Designing an antibody Fv against a Hoeflea prorocentri UPF0235 protein

A lysine on a helix is the most distinctive residue of this site, offering both a positive charge and a long hydrocarbon stem. It belongs to the target, UPF0235 protein OQ273_21240 from Hoeflea prorocentri. All structures and binding outcomes described here are computed predictions, not measurements.

Target sequence: MVLNVRLTPGASVDDLPGIESGADGRSYLKARVRSVAEKGKANMALITLLSKRTGLAKSSIHIRSGGKSRLKTVFLACAAGRMKDILARLENRS

Starting Fv: VH: QVQLKESGPGLVAPSQSLSITCTVSGFSDTYYEDHWVRQPPGKGLEWLGVIVGKLVQLYNSALMSRVSISKDNSKSQVFLKMKSLQTDDTAMYYCARNPVPDEDNYNTQLYWGQGTSVTVSS VL: QAVVTQESALTTSPGETVTLTCRSSTGAVTEDNYANWVQEKPDHLFTGLIGGTSNRVPGVPARFSGSLIGDKAALTITGAQTEDEAIYFCALEFVFVLVFGGGTKLTVL

Computed backbone of the complex, before any changes:
Amino acid sequence: MVLNVRLTPGASVDDLPGIESGADGRSYLKARVRSVAEKGKANMALITLLSKRTGLAKSSIHIRSGGKSRLKTVFLACAAGRMKDILARLENRS
Amino acid sequence: QVQLKESGPGLVAPSQSLSITCTVSGFSDTYYEDHWVRQPPGKGLEWLGVIVGKLVQLYNSALMSRVSISKDNSKSQVFLKMKSLQTDDTAMYYCARNPVPDEDNYNTQLYWGQGTSVTVSS
Amino acid sequence: QAVVTQESALTTSPGETVTLTCRSSTGAVTEDNYANWVQEKPDHLFTGLIGGTSNRVPGVPARFSGSLIGDKAALTITGAQTEDEAIYFCALEFVFVLVFGGGTKLTVL
């Protein structure tokens, strides 16, 4: 499962506040992390945040592109039968 | 009773953009995969892309620079946009929808729209 | 990228049992590919038959059944009828990516 993420490093919270539409017509999962954009710290915080939200192991979460960019492509390795539940968790359907 | 209906421009000039709207009704409140598919005259089916829930968007790799899929749940509408049309983009265009499967429900029946004809003429 | 392969054409007779197959270039077809079978009739009329490998769409005649046979998805028509003459597409899902086969033209003589 591939996600587009907009990451805001150096925020006051670690959270996933929602989904936004970009000018390119793509949907972005907004992510805020307290970690600064320095030597992969923000990327590691993003992986931790996604792991906590989805219940996936950190080793199942891969940043595929946008390493230094705030716009990330993230791959979630998950079983086919788990994808609906993971989507619901990410879309804030508490 | 479930329904999907495509509404498009019919005729498009080469190099112009295409917008097609799929209006859906009669579906339950769950997560869906909203696919766009086309069939060129005398040819098979070509998958264009999908939007899954609000978050996941995937496209045919041969077309991904020209295709965008979005939706507006408040209007029960799914949108296909394509740019830089050529004559070989002439086809029937379909929206098709299936529920996202889970561990307890493998029922991924595709529900099809009637299709809309798009001709790209030079 | 996966390639999905079907027989290009099959011929059967009324009352016979015929099986159409759907193969993936990436390996064995499994339940996680959610095999889908779709019938095309004139004029570009698409009707879903089977979803999730074996689940018949409501209203589809019981002579249509879906299964996995060996490494392939299969559509079996038990007691073919003349109105079953059509083109049949399979579609396999690869993590939300839907890949269609080339279609099988079924002739019923």

Numbering is sequential along each chain. Binder residues carry VH or VL, and all others are the target's. At the start, CDR-H1 and CDR-H3 meet that lysine, K84. CDR-H2 lies along G25 to S27 and reaches a hydrophobic patch around I19, L29 and L90, while VL touches M1, A80 and M83. Each mutant is made from the best design so far, the incumbent, and compared with it.

The first change is VH V100→L in CDR-H3, where valine rests against K84. Predicted binding shows a loss relative to the incumbent. Leucine still touches K84, but CDR-H2 loses hydrogen bonds to G25 and S27 as new ones form to D24 and R26. The extra bulk may shift the whole Fv.

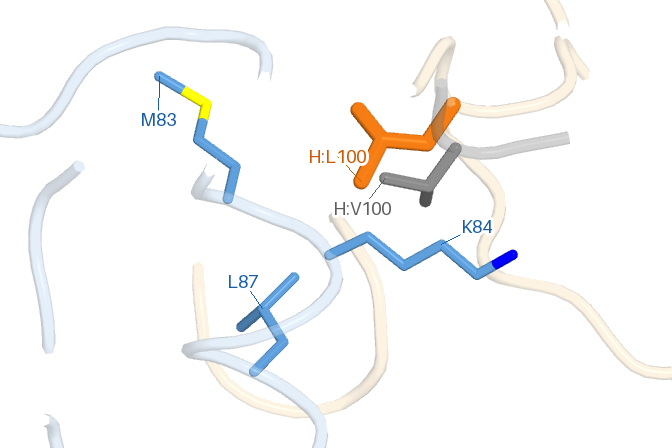
VH V100→L beside M83, K84 and L87, with the old side chain gray, the new one orange and target residues blue. In every panel, a dashed line is a polar contact in that particular model; a bond that most other predictions lack is treated as absent in the text.

VH D102→E lengthens the CDR-H3 aspartate that forms a salt bridge with K84. This mutant is predicted to engage the target far less strongly than the incumbent. No reliable bound arrangement emerges. Since the charge is unchanged, side-chain length probably matters.

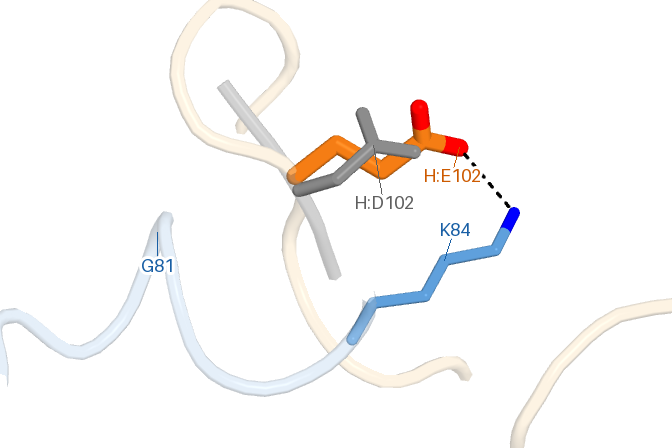
VH D102→E with target G81 and K84.

VH E103→S alters the next residue, which touches G81 and shares a backbone hydrogen bond with it. Binding is expected to increase, and this mutant becomes the incumbent. Serine keeps those interactions, while VH Y31 loses touch with R93. The contacts do not explain the gain, though a backbone bond has no obvious need for glutamate.

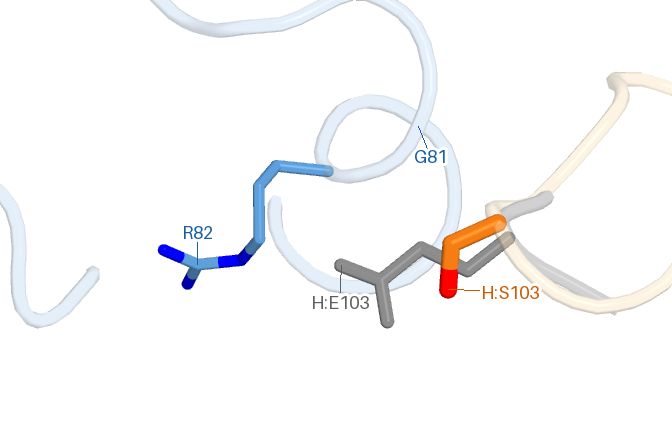
VH E103→S with target G81 and R82.

VL V97→I enlarges a CDR-L3 residue that has no consistent contact with the target. The computed effect on binding is about neutral, so valine stays. VH Y59 now meets R26, but isoleucine finds no steady partner, which probably explains the tolerance.

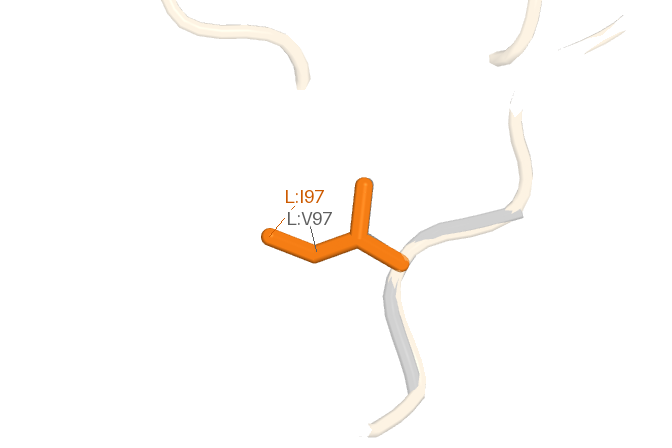
VL V97→I, with no target residue near enough to draw.

VH Q57→S shortens a CDR-H2 glutamine that lies against R26 and hydrogen bonds to the backbone of G25 and S27. The result for predicted binding is a large loss. The mutant cannot be placed with confidence; serine is probably too short to reach that backbone.

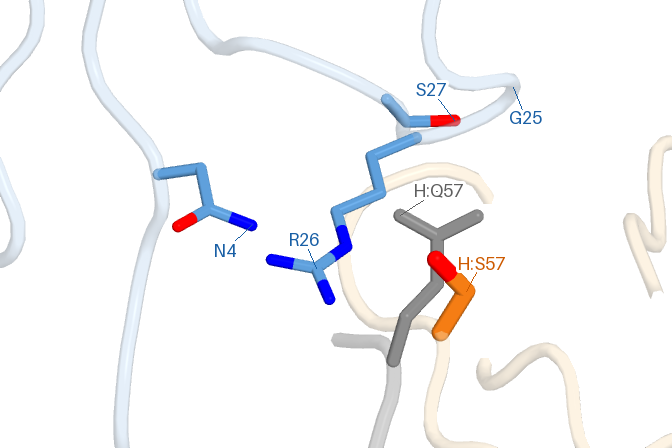
VH Q57→S with target N4, G25, R26 and S27.

VL F96→Y adds a hydroxyl to the CDR-L3 ring that contacts M1 and M83. The mutant is modelled as binding less strongly than the incumbent. Tyrosine keeps the same partners, so the cost may come from putting a polar group among methionines.

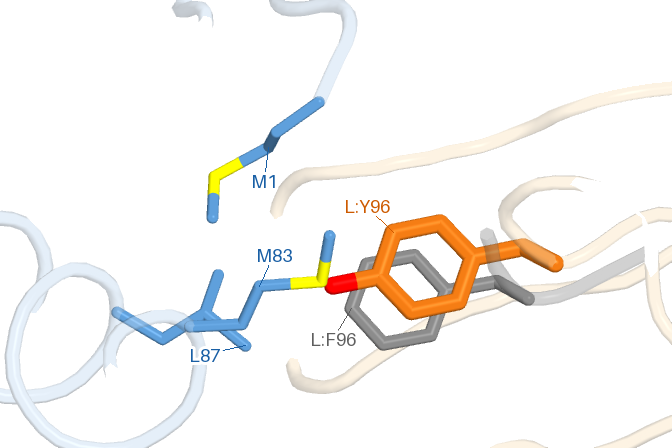
VL F96→Y with target M1, M83 and L87.

VH K54→R replaces a CDR-H2 lysine that touches I19 and E91 and bonds through its backbone to S27 and E91. Binding is expected to stay roughly level, and lysine is retained. Arginine reproduces these contacts, plausibly because it offers the same backbone and a similarly long, positive side chain.

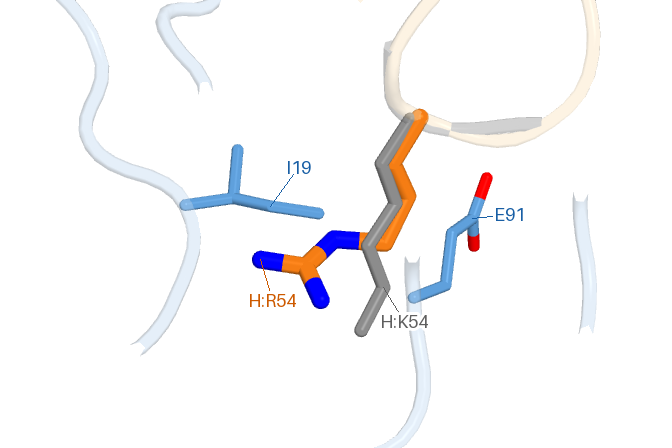
VH K54→R with target I19 and E91.

VH G53→A adds a methyl group in CDR-H2, where glycine only grazes E91. The predicted effect is strongly negative. Alanine brushes I19, L87 and E91, and despite new contacts elsewhere, VH K54 loses E91 and VH Q57 loses its bond to G25. The loop may need glycine's small size or backbone freedom to seat itself.

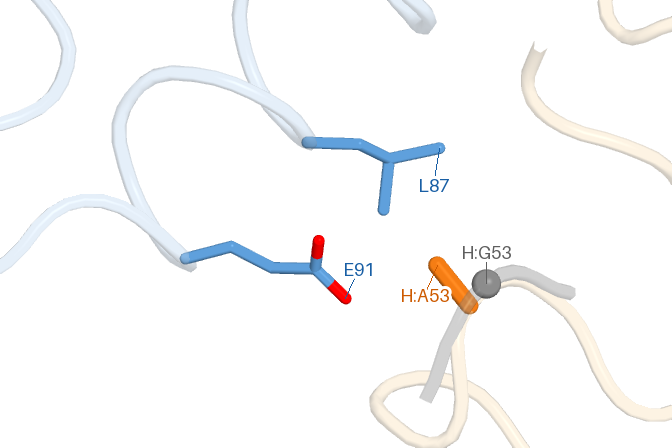
VH G53→A with target L87 and E91.

VH D102→E returns, again altering the salt-bridge partner of K84, now with VH S103 beside it. Computed binding shows a large loss against the incumbent. Once more there is no trustworthy pose, suggesting that a smaller neighbour does not help accommodate the longer acid.

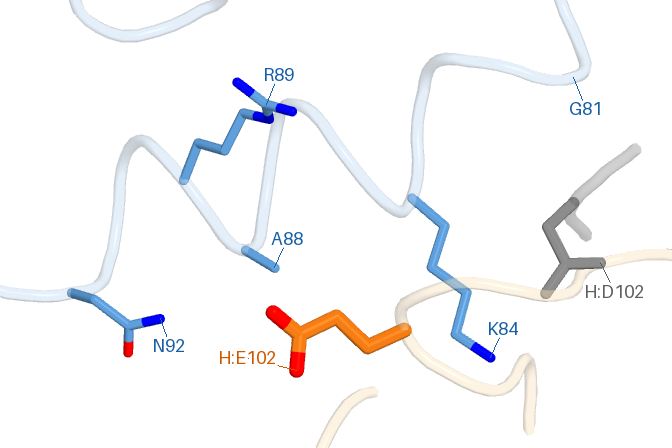
VH D102→E laid onto the earlier design's pose, with target G81, K84, A88, R89 and N92.

VH V100→Q puts an amide in place of the valine, which in this incumbent touches K84 and L87. The mutant is predicted to bind far less strongly. Its placement is uncertain, but taken with the leucine result, this suggests that the spot suits a compact nonpolar residue.

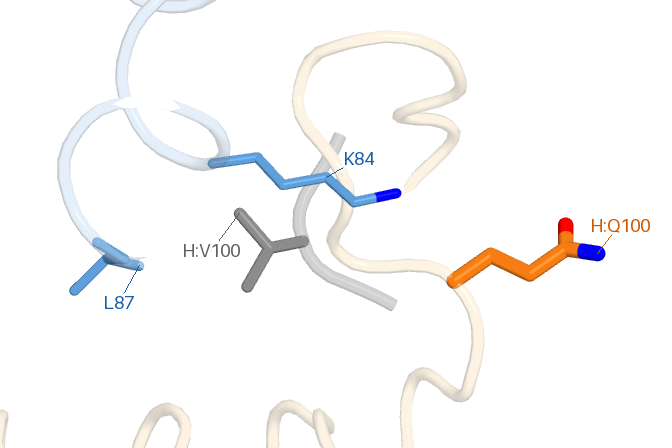
VH V100→Q laid onto the earlier design's pose, with target K84 and L87.

VH Y31→L replaces the CDR-H1 tyrosine, currently resting on A88 and E91. Binding is expected to increase, and the new incumbent carries both VH L31 and VH S103. Leucine settles against K84, L87 and A88, and the backbone of VH V100 gains a hydrogen bond to K84. A smaller aliphatic group likely fits this nonpolar stretch of helix more closely.

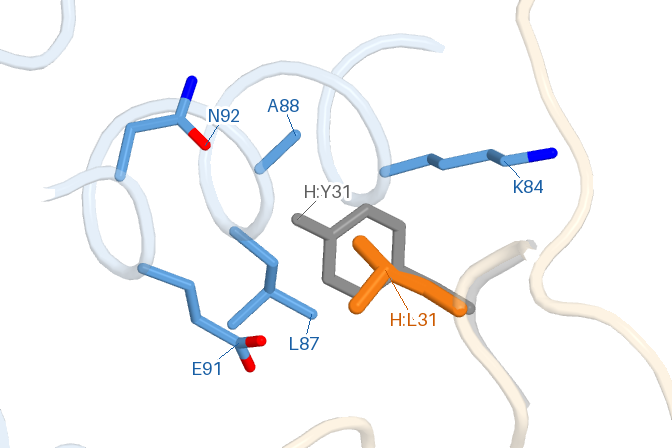
VH Y31→L with target K84, L87, A88, E91 and N92.

VL F96→M exchanges the ring, now touching only M83, for a flexible chain. The modelled effect on binding is negative. Methionine still reaches M83, but VL V95 no longer does, so the rigid ring may help position the loop.

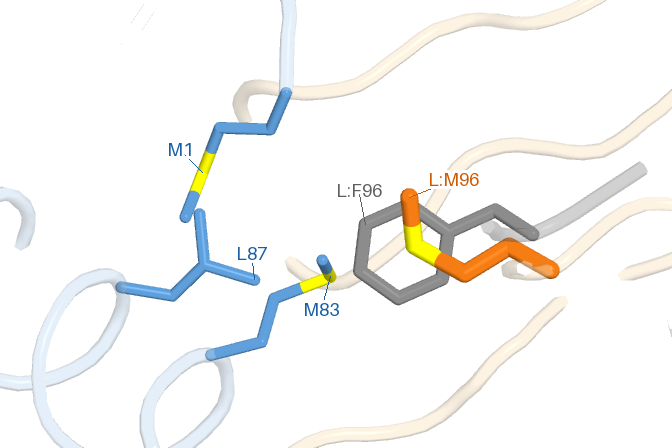
VL F96→M with target M1, M83 and L87.

VL F96→D puts an acid in place of the same ring against M83. The outcome is a large loss in predicted binding. Aspartate makes no lasting contact, VL V95 leaves M83, and VH trades hydrogen bonds at G25 and S27 for others at D24 and R26. A short, charged group is probably a poor match for this greasy surface.

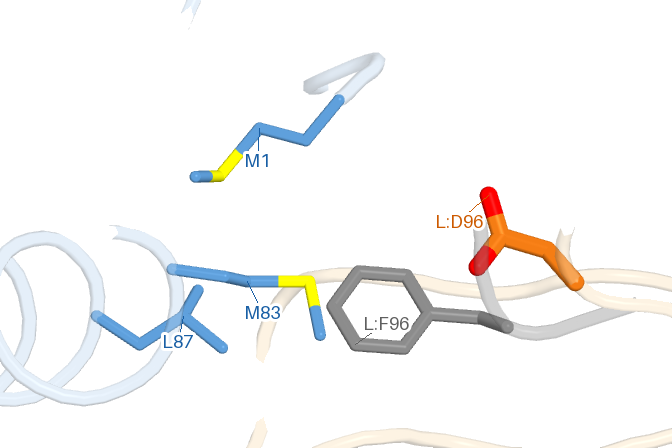
VL F96→D with target M1, M83 and L87.

VH L55→H changes the CDR-H2 leucine nestled among I19, L29, L90 and E91. The mutant is computed to engage the target far less strongly. There is no dependable structure to inspect, but a polar ring would likely be costly to bury in this mostly hydrophobic patch.

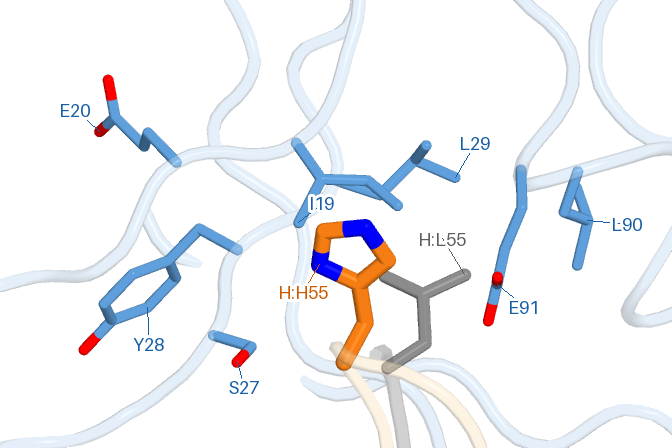
VH L55→H laid onto the earlier design's pose, with target I19, E20, S27, Y28, L29, L90 and E91.

VH D102→W swaps the acid paired with K84 for a large aromatic group. Binding is expected to fall sharply. Tryptophan lies against A88 instead, and both the salt bridge and the bond from VH V100 to K84 disappear. Nonpolar contact apparently cannot replace those polar interactions.

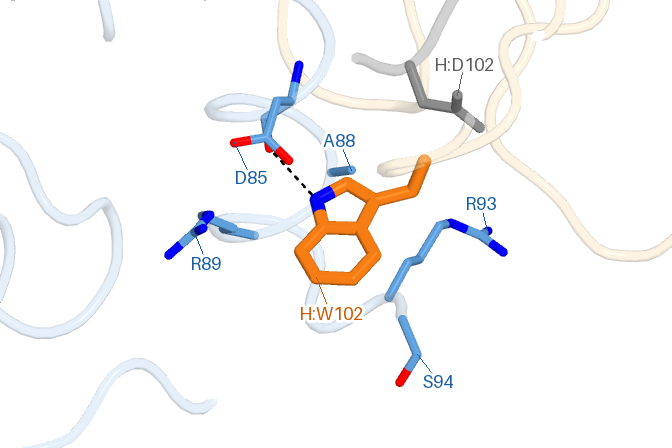
VH D102→W, with the old binder laid onto the new pose, beside target D85, A88, R89, R93 and S94.

VL D32→Y changes a CDR-L1 aspartate that only skims A80. The predicted effect is roughly neutral, and the incumbent stands. Tyrosine makes fuller contact with A80, but perhaps too near the edge of the interface to matter.

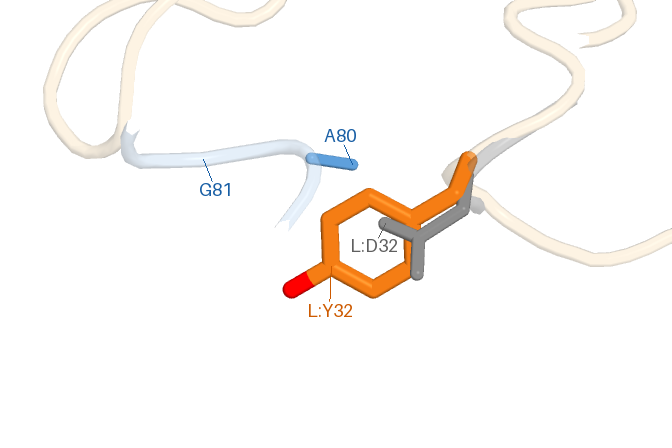
VL D32→Y with target A80 and G81.

VH V56→A trims the CDR-H2 valine that leans on M1. Modelled binding shows a large loss. Alanine makes only glancing contact with M1, V2, L3 and L87. Other VH residues pick up L87 and R26, but the hydrogen bonds to G25 from VH Q57 and to S27 from VH K54 are lost. Valine's bulk may keep the loop aligned.

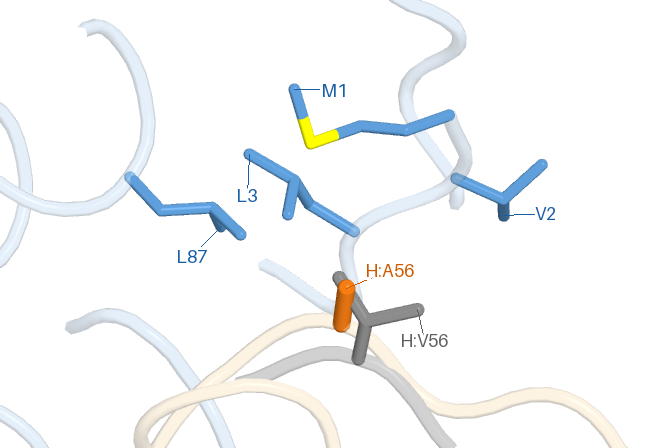
VH V56→A with target M1, V2, L3 and L87.

VH L55→W enlarges the leucine that contacts I19, L29, L90 and E91. This mutant is predicted to bind far less strongly than the incumbent. Tryptophan keeps those partners and adds L3, with further contacts appearing nearby, yet VH K54 loses I19 and S27, and VH V100 loses its bond to K84. The ring probably pushes the interface out of its better fit.

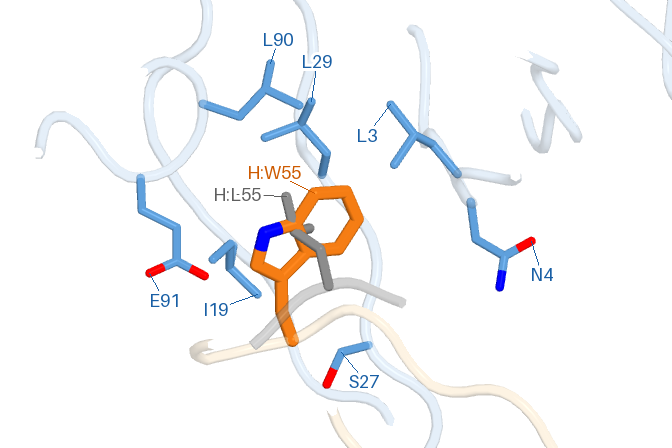
VH L55→W with target L3, N4, I19, S27, L29, L90 and E91.

The best design overall combines VH E103→S and VH Y31→L. It is predicted to bind far better than the start, with moderate confidence in the modelled interface.

Final Fv: VH: QVQLKESGPGLVAPSQSLSITCTVSGFSDTLYEDHWVRQPPGKGLEWLGVIVGKLVQLYNSALMSRVSISKDNSKSQVFLKMKSLQTDDTAMYYCARNPVPDSDNYNTQLYWGQGTSVTVSS VL: QAVVTQESALTTSPGETVTLTCRSSTGAVTEDNYANWVQEKPDHLFTGLIGGTSNRVPGVPARFSGSLIGDKAALTITGAQTEDEAIYFCALEFVFVLVFGGGTKLTVL

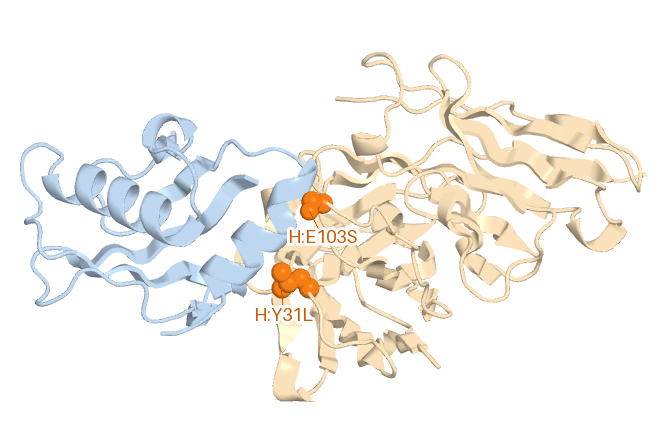
The whole final complex, with the target pale blue, the binder pale orange and the changed side chains, VH L31 and VH S103, as orange spheres.

The predictions favor a binder that fits closely around K84, with aspartate at VH 102 for the salt bridge, compact valine at VH 100, leucine at VH 31 against the helix and small serine at VH 103. VH T30 also hydrogen bonds to K84, though no mutant tests it. In CDR-H2 they favor glycine at VH 53, lysine or arginine at VH 54, leucine at VH 55 in the hydrophobic patch, valine at VH 56 against M1, and glutamine at VH 57 to reach the target's backbone. Phenylalanine at VL 96 suits M83 best among the residues tried, while VL 32 and VL 97 each tolerate a substitution.

The changes to avoid are those that put polar groups on the nonpolar patches, add bulk at VH 53, 55, 100 or 102, or shorten VH 56 or 57. At these positions even a conservative swap can lower predicted binding, so the favored side chain matches its site in size as well as chemistry.